The target was stringent starvation protein B from Hydrogenimonas: MIVKLVNSPDFRDMMQAHLKDMIAFLLDEGLAFGLLCNIEHVDFDPPLPSELYEQLPSVTLFMIAGYTFESFELSERKIYFEAGFGPQNFGSVVSMPILAVLQVIVEETPLLINMALPQETEEIQKEKPGEKSSMEAFLSNPENRKFIKKS

The starting binder was an antibody Fv: VH: QVQLVESGGGVVQPGRSLRLSCAASGFTFSPLRMHWVRQAPGKGLEWVAVMTYDGDRKDYVDSVKGRFTISRDNSKNTLYLQMNRLRAEDTAVYYCARIPRASKYNTDPESYSEREVWGQGTTVTVSS VL: DIQMTQSPSSLSASVGDRVTITCRASQGKIYNFGWYQQKPGKAPKRLIYAASNLLSGVPSRFSGSGSGTEFTLTISSVQPEDFVTYYCLQSSSSSVTFGGGTKVEIK

The predicted pose of the binder on its target:
């Protein structure tokens, strides 16, 4: 019963709306927050080096504070933000469906818990993080513009 | 070295169309949310439009709704503003900008300055 | 939709004067609030973010204050280079709005 409920389109739509409203509220208040995410649905552009990616738990907490907060973008269905990883501060754009967020956390307290799963294969083709987005991140460095190949 | 460069401005008659471009360069990452802002001669700044990276959200100031269309080509790192049915009131310098959010907890002003970027503007004149 | 009422629209001052510029939001509690300076022929340049935080390189004579719906930019002792135009800005998840601007002129 619960599996059928949390997979229903109506439940997904309701949870997506709640997540979007909660995140927008925190953004507008200027308050830092945490996003506990299923890493399986999270994309990195450029991709993380294998050694950094392998260190990420399957359920990863992203702290949305500082410049990551300043970069944060909430579209109708997706989340984007800039973050640095590892001791060398490897920079990447993190993206995910809104429904990939499992919890919205403020000061160690979950304010919203999402039991719905992202829908990525039946109605909306999952955007691959690599080709356009990696190319655009690659091309944002002027030295890389010489290697443009139109996709 | 981060830069936004607008182009496509010019002098046109009322009722005609123009397409503005904003080329982004020098960013570590592709700019995410992008804005168009205009300034009529001797007047203040007016926000015109915004677009998210994926184009899933676009918003416009009421005076241009139905006439202007914001778009982007992320493979070219370029933002566009298609301006149709131009009016004399659309005469302005048009800027593209990346305007980051302000965090309550970010106390590093140098980091913020590095992330906010404005182009130099391109002039659109609509006259008969 | 949030309206920003900036006042005054212009003012005259002598070098060394204290200058005060105010913005008032029509509704809501504004957190993402900033002040910009614009020199003739140039793009706007931010002076203040999050209502009161000076950007690096901005002279200490500039200060910002306020919260909620009312915000103030103060120039404690105006200098010759400060006789330009100033704008406030609010930014939220729903909207971005500039104030009408304040031209600071030499008396």
């Amino acid at each position: 019963m619960i599996v059928k409920l949390v997979n229903s389109p109506d439940f997904r739509d309701m949870m997506q709306a709640h997540l979007k409203d909660m995140i927008a509220f925190l953004l507008d208040e200027g308050l830092a927050f945490g996003l506990l995410c299923n890493i399986e649905h999270v994309d990195f552009d450029p991709p993380l080096p294998s050694e950094l990616y392998e260190q990420l738990p399957s359920v990863t907490l992203f702290m949305i504070a500082g410049y990551t907060f300043e970069s944060f973008e909430l579209s109708e269905r997706k989340i984007y933000f800039e973050a640095g990883f590892g001791p060398q501060n490897f920079g990447s754009v993190v993206s995910m469906p809104i429904l990939a967020v499992l919890q919205v956390i403020v000061e160690e307290t979950p304010l919203l818990i999402n039991m719905a799963l992202p829908q990525e294969t039946e109605e909306i083709q999952k955007e691959k993080p690599g080709e356009k987005s990696s190319m655009e991140a690659f091309l944002s460095n002027p030295e890389n513009r010489k290697f443009i190949k139109k996709s | 070295q981060v830069q936004l460069v607008e182009s496509g401005g010019g002098v046109v008659q009322p009722g005609r169309s123009l397409r503005l471009s904003c080329a982004a360069s020098g960013f570590t990452f592709s700019p995410l949310r992008m804005h168009w802002v205009r300034q009529a001669p001797g007047k203040g700044l007016e926000w015109v439009a915004v677009m998210t990276y994926d184009g899933d959200r676009k918003d416009y100031v009421d005076s241009v709704k139905g006439r202007f269309t914001i778009s982007r080509d992320n493979s070219k790192n370029t933002l566009y503003l298609q301006m149709n049915r131009l009016r004399a009131e659309d005469t302005a310098v048009y800027y593209c900008a990346r305007i980051p959010r302000a965090s309550k907890y970010n106390t590093d002003p140098e980091s913020y300055s590095e992330r906010e970027v404005w182009g130099q503007g391109t002039t659109v004149t609509v006259s008969s | 939709d949030i309206q920003m009422t900036q006042s005054p629209s212009s003012l005259s001052a002598s070098v060394g004067d204290r200058v005060t510029i105010t913005c008032r939001a029509s509704q809501g509690k504004i957190y993402n609030f900033g002040w910009y300076q614009q020199k003739p022929g140039k793009a706007p340049k931010r002076l203040i973010y999050a209502a009161s935080n000076l950007l690096s390189g901005v002279p200490s004579r500039f200060s910002g204050s306020g919260s909620g719906t009312e915000f103030t930019l103060t120039i404690s002792s105006v200098q010759p280079e400060d006789f330009v135009t100033y704008y406030c800005l609010q930014s939220s998840s729903s909207s971005v709005t500039f104030g009408g601007g304040t031209k600071v002129e030499i008396k």

The site centred on target Y67 to E76, flanked by D28 and E29 and by strands bearing Y80, E82 and V93, a mix of acidic and nonpolar surface. Antibody residues are marked heavy or light and numbered sequentially along each chain; unmarked residues are the target's. All structures and binding effects were computed predictions, not measurements.

## Variant 1

For the variant with heavy F to S at position 29 and R to Y at position 115, predicted binding strength grew greatly. Heavy F29 had rested against E82, G91, S92 and V93, whereas serine only grazed the target. Heavy Y115 gave up arginine's salt bridge to E70 but packed against Y67, E70 and S71. The antibody shifted, bringing heavy L32 onto S71, F81 and V93 and ending a close like-charge approach between heavy D54 and E73. This reseating may explain the gain, though neither mutation was tested alone. Both were carried forward.

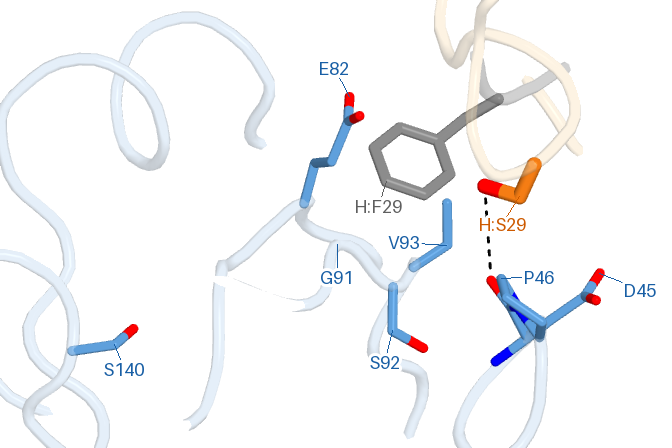
Heavy F to S at position 29, with the old side chain gray, the new orange, and target residues including D45, E82 and V93 blue. These views use one predicted model apiece and draw its polar contacts as dashes; only those that persist from model to model count as bonds in the text.

## Variant 2

The variant with heavy L to Q at position 32 and R to Q at position 33 was dropped, being predicted to bind far worse. Leucine had occupied the patch around Y80, F81 and V93, while arginine hydrogen-bonded to the E70 and F72 backbones. No reliable pose emerged; glutamine may have been too polar for the first role or too short for the second.

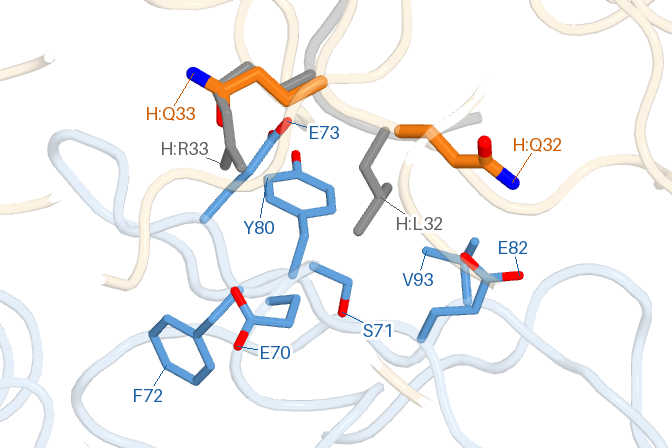
Heavy L to Q at position 32 and R to Q at position 33, overlaid on the earlier pose near E70, F72 and Y80.

## Variant 3

With heavy Y to Q at position 53 and Y to L at position 105, modelled binding deteriorated sharply versus the best design so far. Heavy Q53 kept the E73 and Y80 contacts but lost the hydrogen bond to D45, perhaps lacking tyrosine's reach. Heavy L105 still met L31 and added G30. Elsewhere, heavy D54 again approached the like-charged E73.

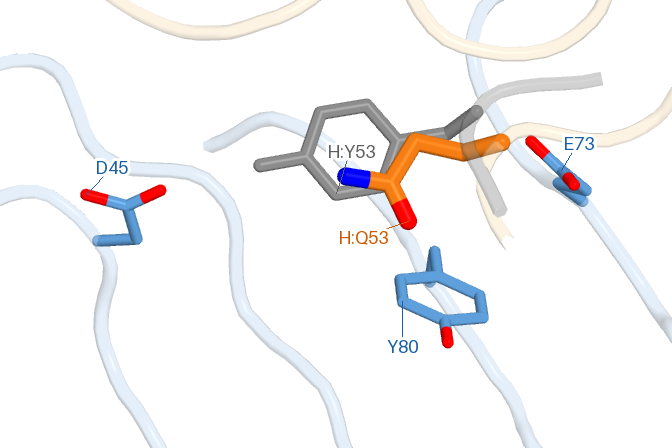
Heavy Y to Q at position 53, beside D45, E73 and Y80.

## Variant 4

For heavy R to N at position 98 with K to Q at position 104, predicted binding strength shrank greatly. Arginine had bonded to Y67 and formed a salt bridge with E82, while lysine merely brushed E29 and G30. The new pose was uncertain, but removing two positive charges plausibly suited this acidic site poorly.

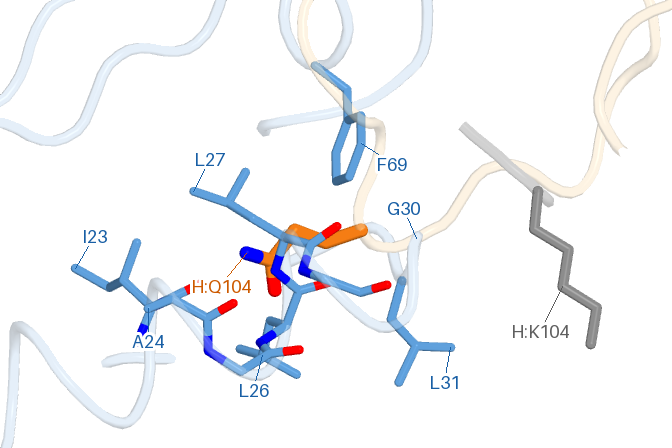
Heavy K to Q at position 104, overlaid on the earlier pose near D28, G30 and L31.

## Variant 5

The variant with heavy R to Y at position 33 and S to D at position 111 was discarded, with far weaker binding expected. It could not be placed confidently. Tyrosine probably could not reproduce arginine's bonds to the E70 and F72 backbones, and aspartate added negative charge where serine had skimmed Y67.

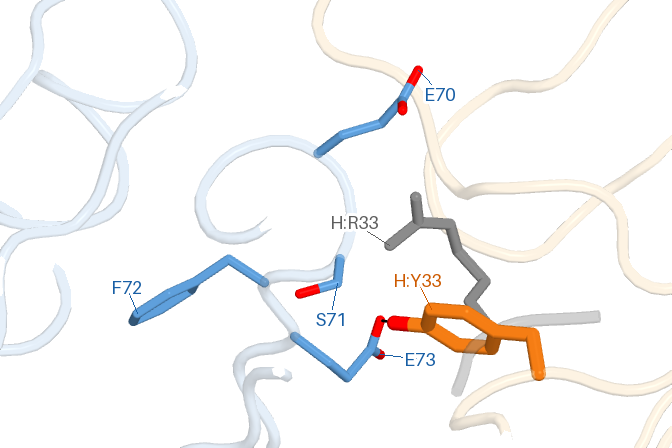
Heavy R to Y at position 33, beside E70 to E73.

## Variant 6

With heavy L to D at position 32 and Y to K at position 112, predicted binding fell far below the best design so far. Both mutations put charges in place of packing side chains, leucine near E73, Y80 and E82 and tyrosine against E70. Repulsion of the aspartate seemed likely, though no dependable pose showed it.

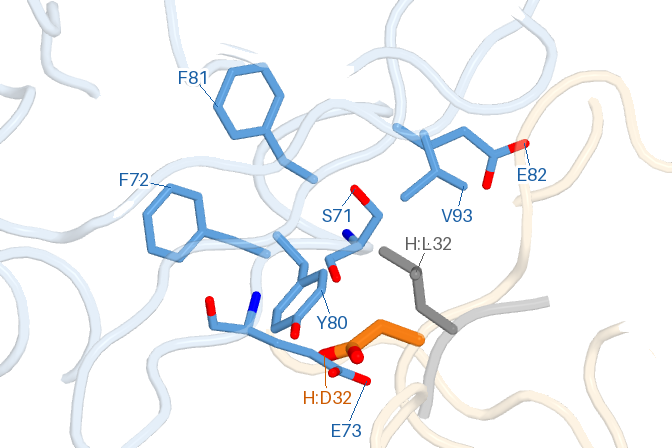
Heavy L to D at position 32, overlaid on the earlier pose near E73, Y80 and E82.

## Variant 7

For heavy P to S at position 100 with Y to F at position 115, computed binding strength shrank. Serine replaced proline's packing against E70 with a hydrogen bond, and phenylalanine retained Y67, E70 and S71. These contacts did not explain the decline; proline's rigidity or tyrosine's hydroxyl may have mattered.

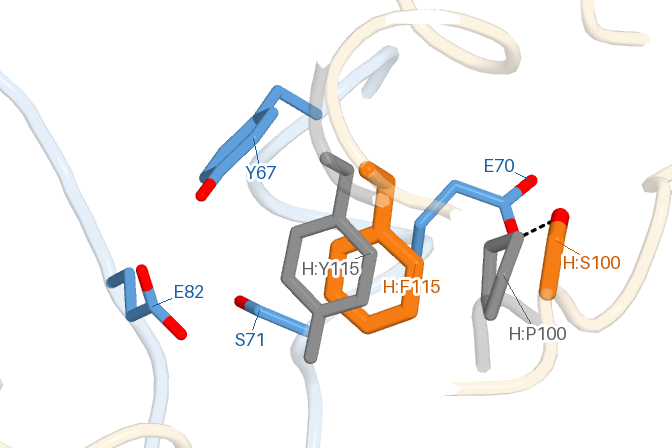
Heavy P to S at position 100 and Y to F at position 115, beside Y67, E70 and S71.

## Variant 8

The variant with heavy K to L at position 104 and N to S at position 106 was set aside, predicted to bind worse. Heavy position 104 remained marginal, grazing D28 instead of E29 and G30. Asparagine's hydrogen bond to E70 disappeared, probably because serine was too short.

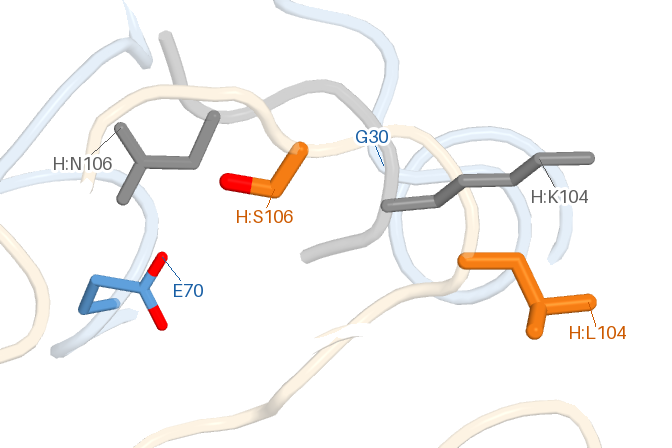
Heavy K to L at position 104 and N to S at position 106 near G30 and E70, with the earlier binder superimposed.

## Variant 9

With heavy L to F at position 32 and Y to G at position 53, modelled binding deteriorated severely versus the best design so far. No trustworthy pose resulted. Phenylalanine may have crowded leucine's patch, while glycine removed the side chain that had reached D45 and Y80.

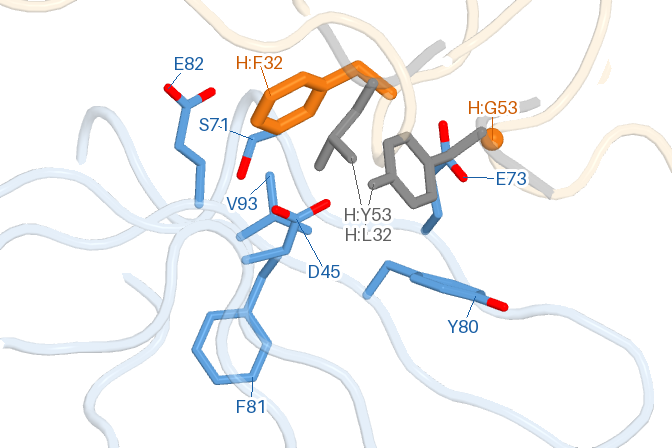
Heavy L to F at position 32 and Y to G at position 53, overlaid on the earlier pose near D45, Y80 and V93.

## Variant 10

For heavy I to L at position 99 with T to M at position 107, predicted binding strength grew, and both mutations were kept. Neither position held a steady target contact before or after, suggesting an indirect effect through the shape of their loop, CDR-H3. Heavy S103 gained packing against D28, while heavy R98 lost its salt bridge to E82.

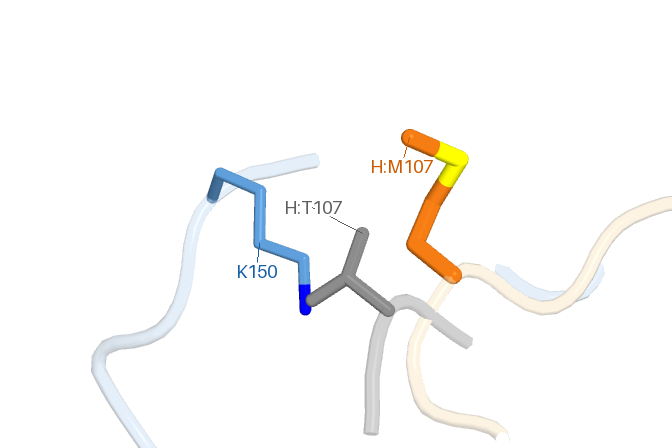
Heavy T to M at position 107 near K150, with the earlier binder superimposed.

## Variant 11

The variant with heavy S to Y at position 29 and Y to G at position 115 was dropped, with much poorer binding predicted. Unlike serine, heavy Y29 bonded to E82 and covered G91 to V93. Glycine, however, surrendered the packing against Y67, E70 and S71, a loss the new contacts apparently could not offset.

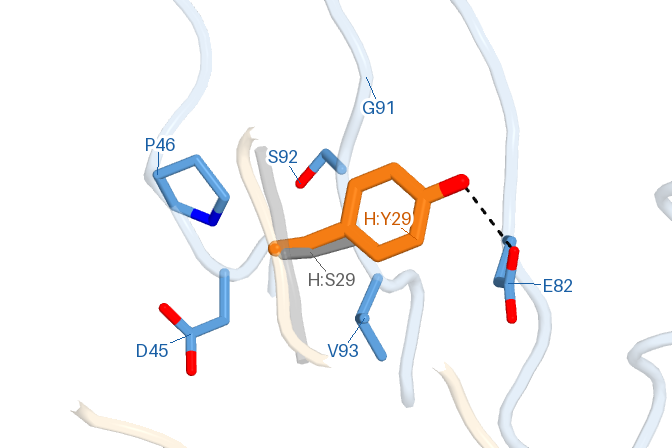
Heavy S to Y at position 29, beside E82 and G91 to V93.

## Variant 12

With heavy D to E at position 56 and Y to H at position 115, computed binding dropped well below the best design so far. Glutamate preserved aspartate's contacts with S75 and E76. Histidine held Y67 but lost E70 and S71, suggesting that its smaller ring covered too little of this helical stretch.

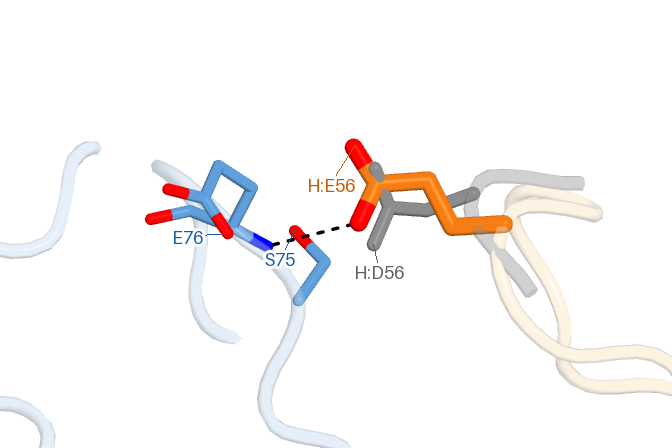
Heavy D to E at position 56, beside S75 and E76.

## Variant 13

For heavy L to F at position 32 with E to D at position 114, expected binding strength shrank steeply, and the pose was unresolved. Heavy E114 had only brushed Y67, whereas leucine was surrounded by S71, E73, Y80, F81 and V93. As in variant 9, phenylalanine's bulk was a plausible but unisolated cause.

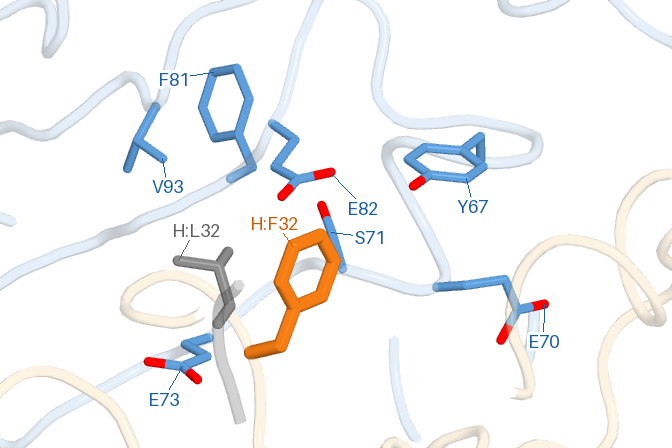
Heavy L to F at position 32, overlaid on the earlier pose near S71, F81 and V93.

## Variant 14

The variant with heavy R to F at position 101 and E to A at position 114 was discarded, predicted to bind far worse. Phenylalanine kept arginine's packing against L27, F69 and E70, and alanine settled against Y67. However, arginine's hydrogen bond to the F72 backbone vanished, as did neighbouring loop contacts with D28 and E29. Packing alone seemed insufficient here.

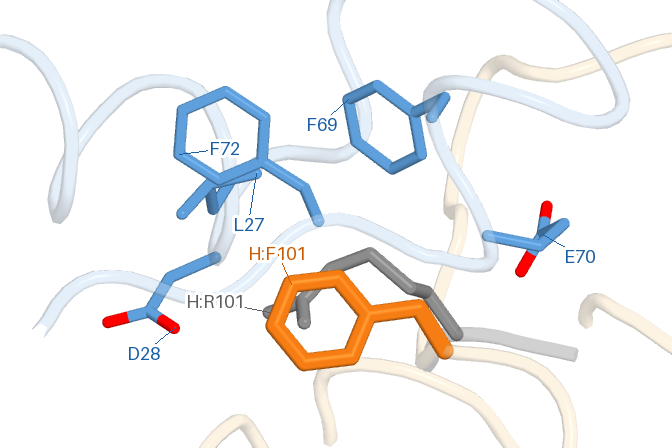
Heavy R to F at position 101, beside L27, F69, E70 and F72.

## Variant 15

With heavy S to I at position 29 and Y to I at position 115, predicted binding deteriorated greatly versus the best design so far. The antibody adopted a different pose in which neither isoleucine steadily touched the target. A branched side chain perhaps could not replace the flat ring against Y67, E70 and S71.

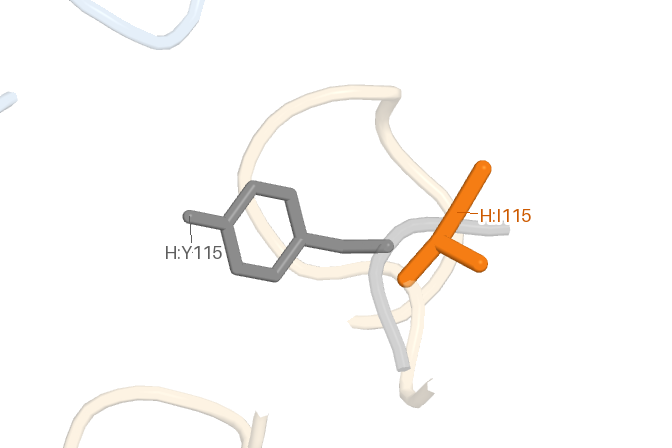
Heavy Y to I at position 115, with the earlier binder superimposed and no target residue near enough to draw.

## What the predictions favoured

The best design was variant 10, which included both mutations of variant 1 and was predicted to bind far better than the start: VH: QVQLVESGGGVVQPGRSLRLSCAASGFTSSPLRMHWVRQAPGKGLEWVAVMTYDGDRKDYVDSVKGRFTISRDNSKNTLYLQMNRLRAEDTAVYYCARLPRASKYNMDPESYSEYEVWGQGTTVTVSS VL: DIQMTQSPSSLSASVGDRVTITCRASQGKIYNFGWYQQKPGKAPKRLIYAASNLLSGVPSRFSGSGSGTEFTLTISSVQPEDFVTYYCLQSSSSSVTFGGGTKVEIK

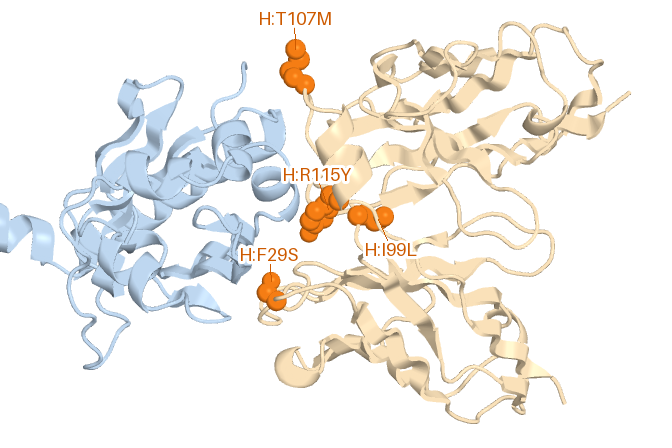
The final complex, with the target pale blue, the binder pale orange and side chains differing from the start as orange spheres.

Because mutations came in pairs, preferences at single positions remained inferences. For packing, the predictions favoured leucine at heavy 32 against Y80, F81 and V93, and tyrosine at heavy 115 across Y67, E70 and S71. Around these they favoured hydrogen-bond donors with sufficient reach: heavy R33 and heavy R101 to the target backbone, heavy Y53 to D45, heavy R98 to Y67 and heavy N106 to E70. A small serine at heavy 29, with leucine, proline and methionine at heavy 99, 100 and 107, accompanied the best modelled fit.

The predictions argued against polar or bulkier residues at heavy 32, smaller or nonaromatic ones at heavy 115, and removing the arginines at heavy 33, 98 and 101 from this acidic surface.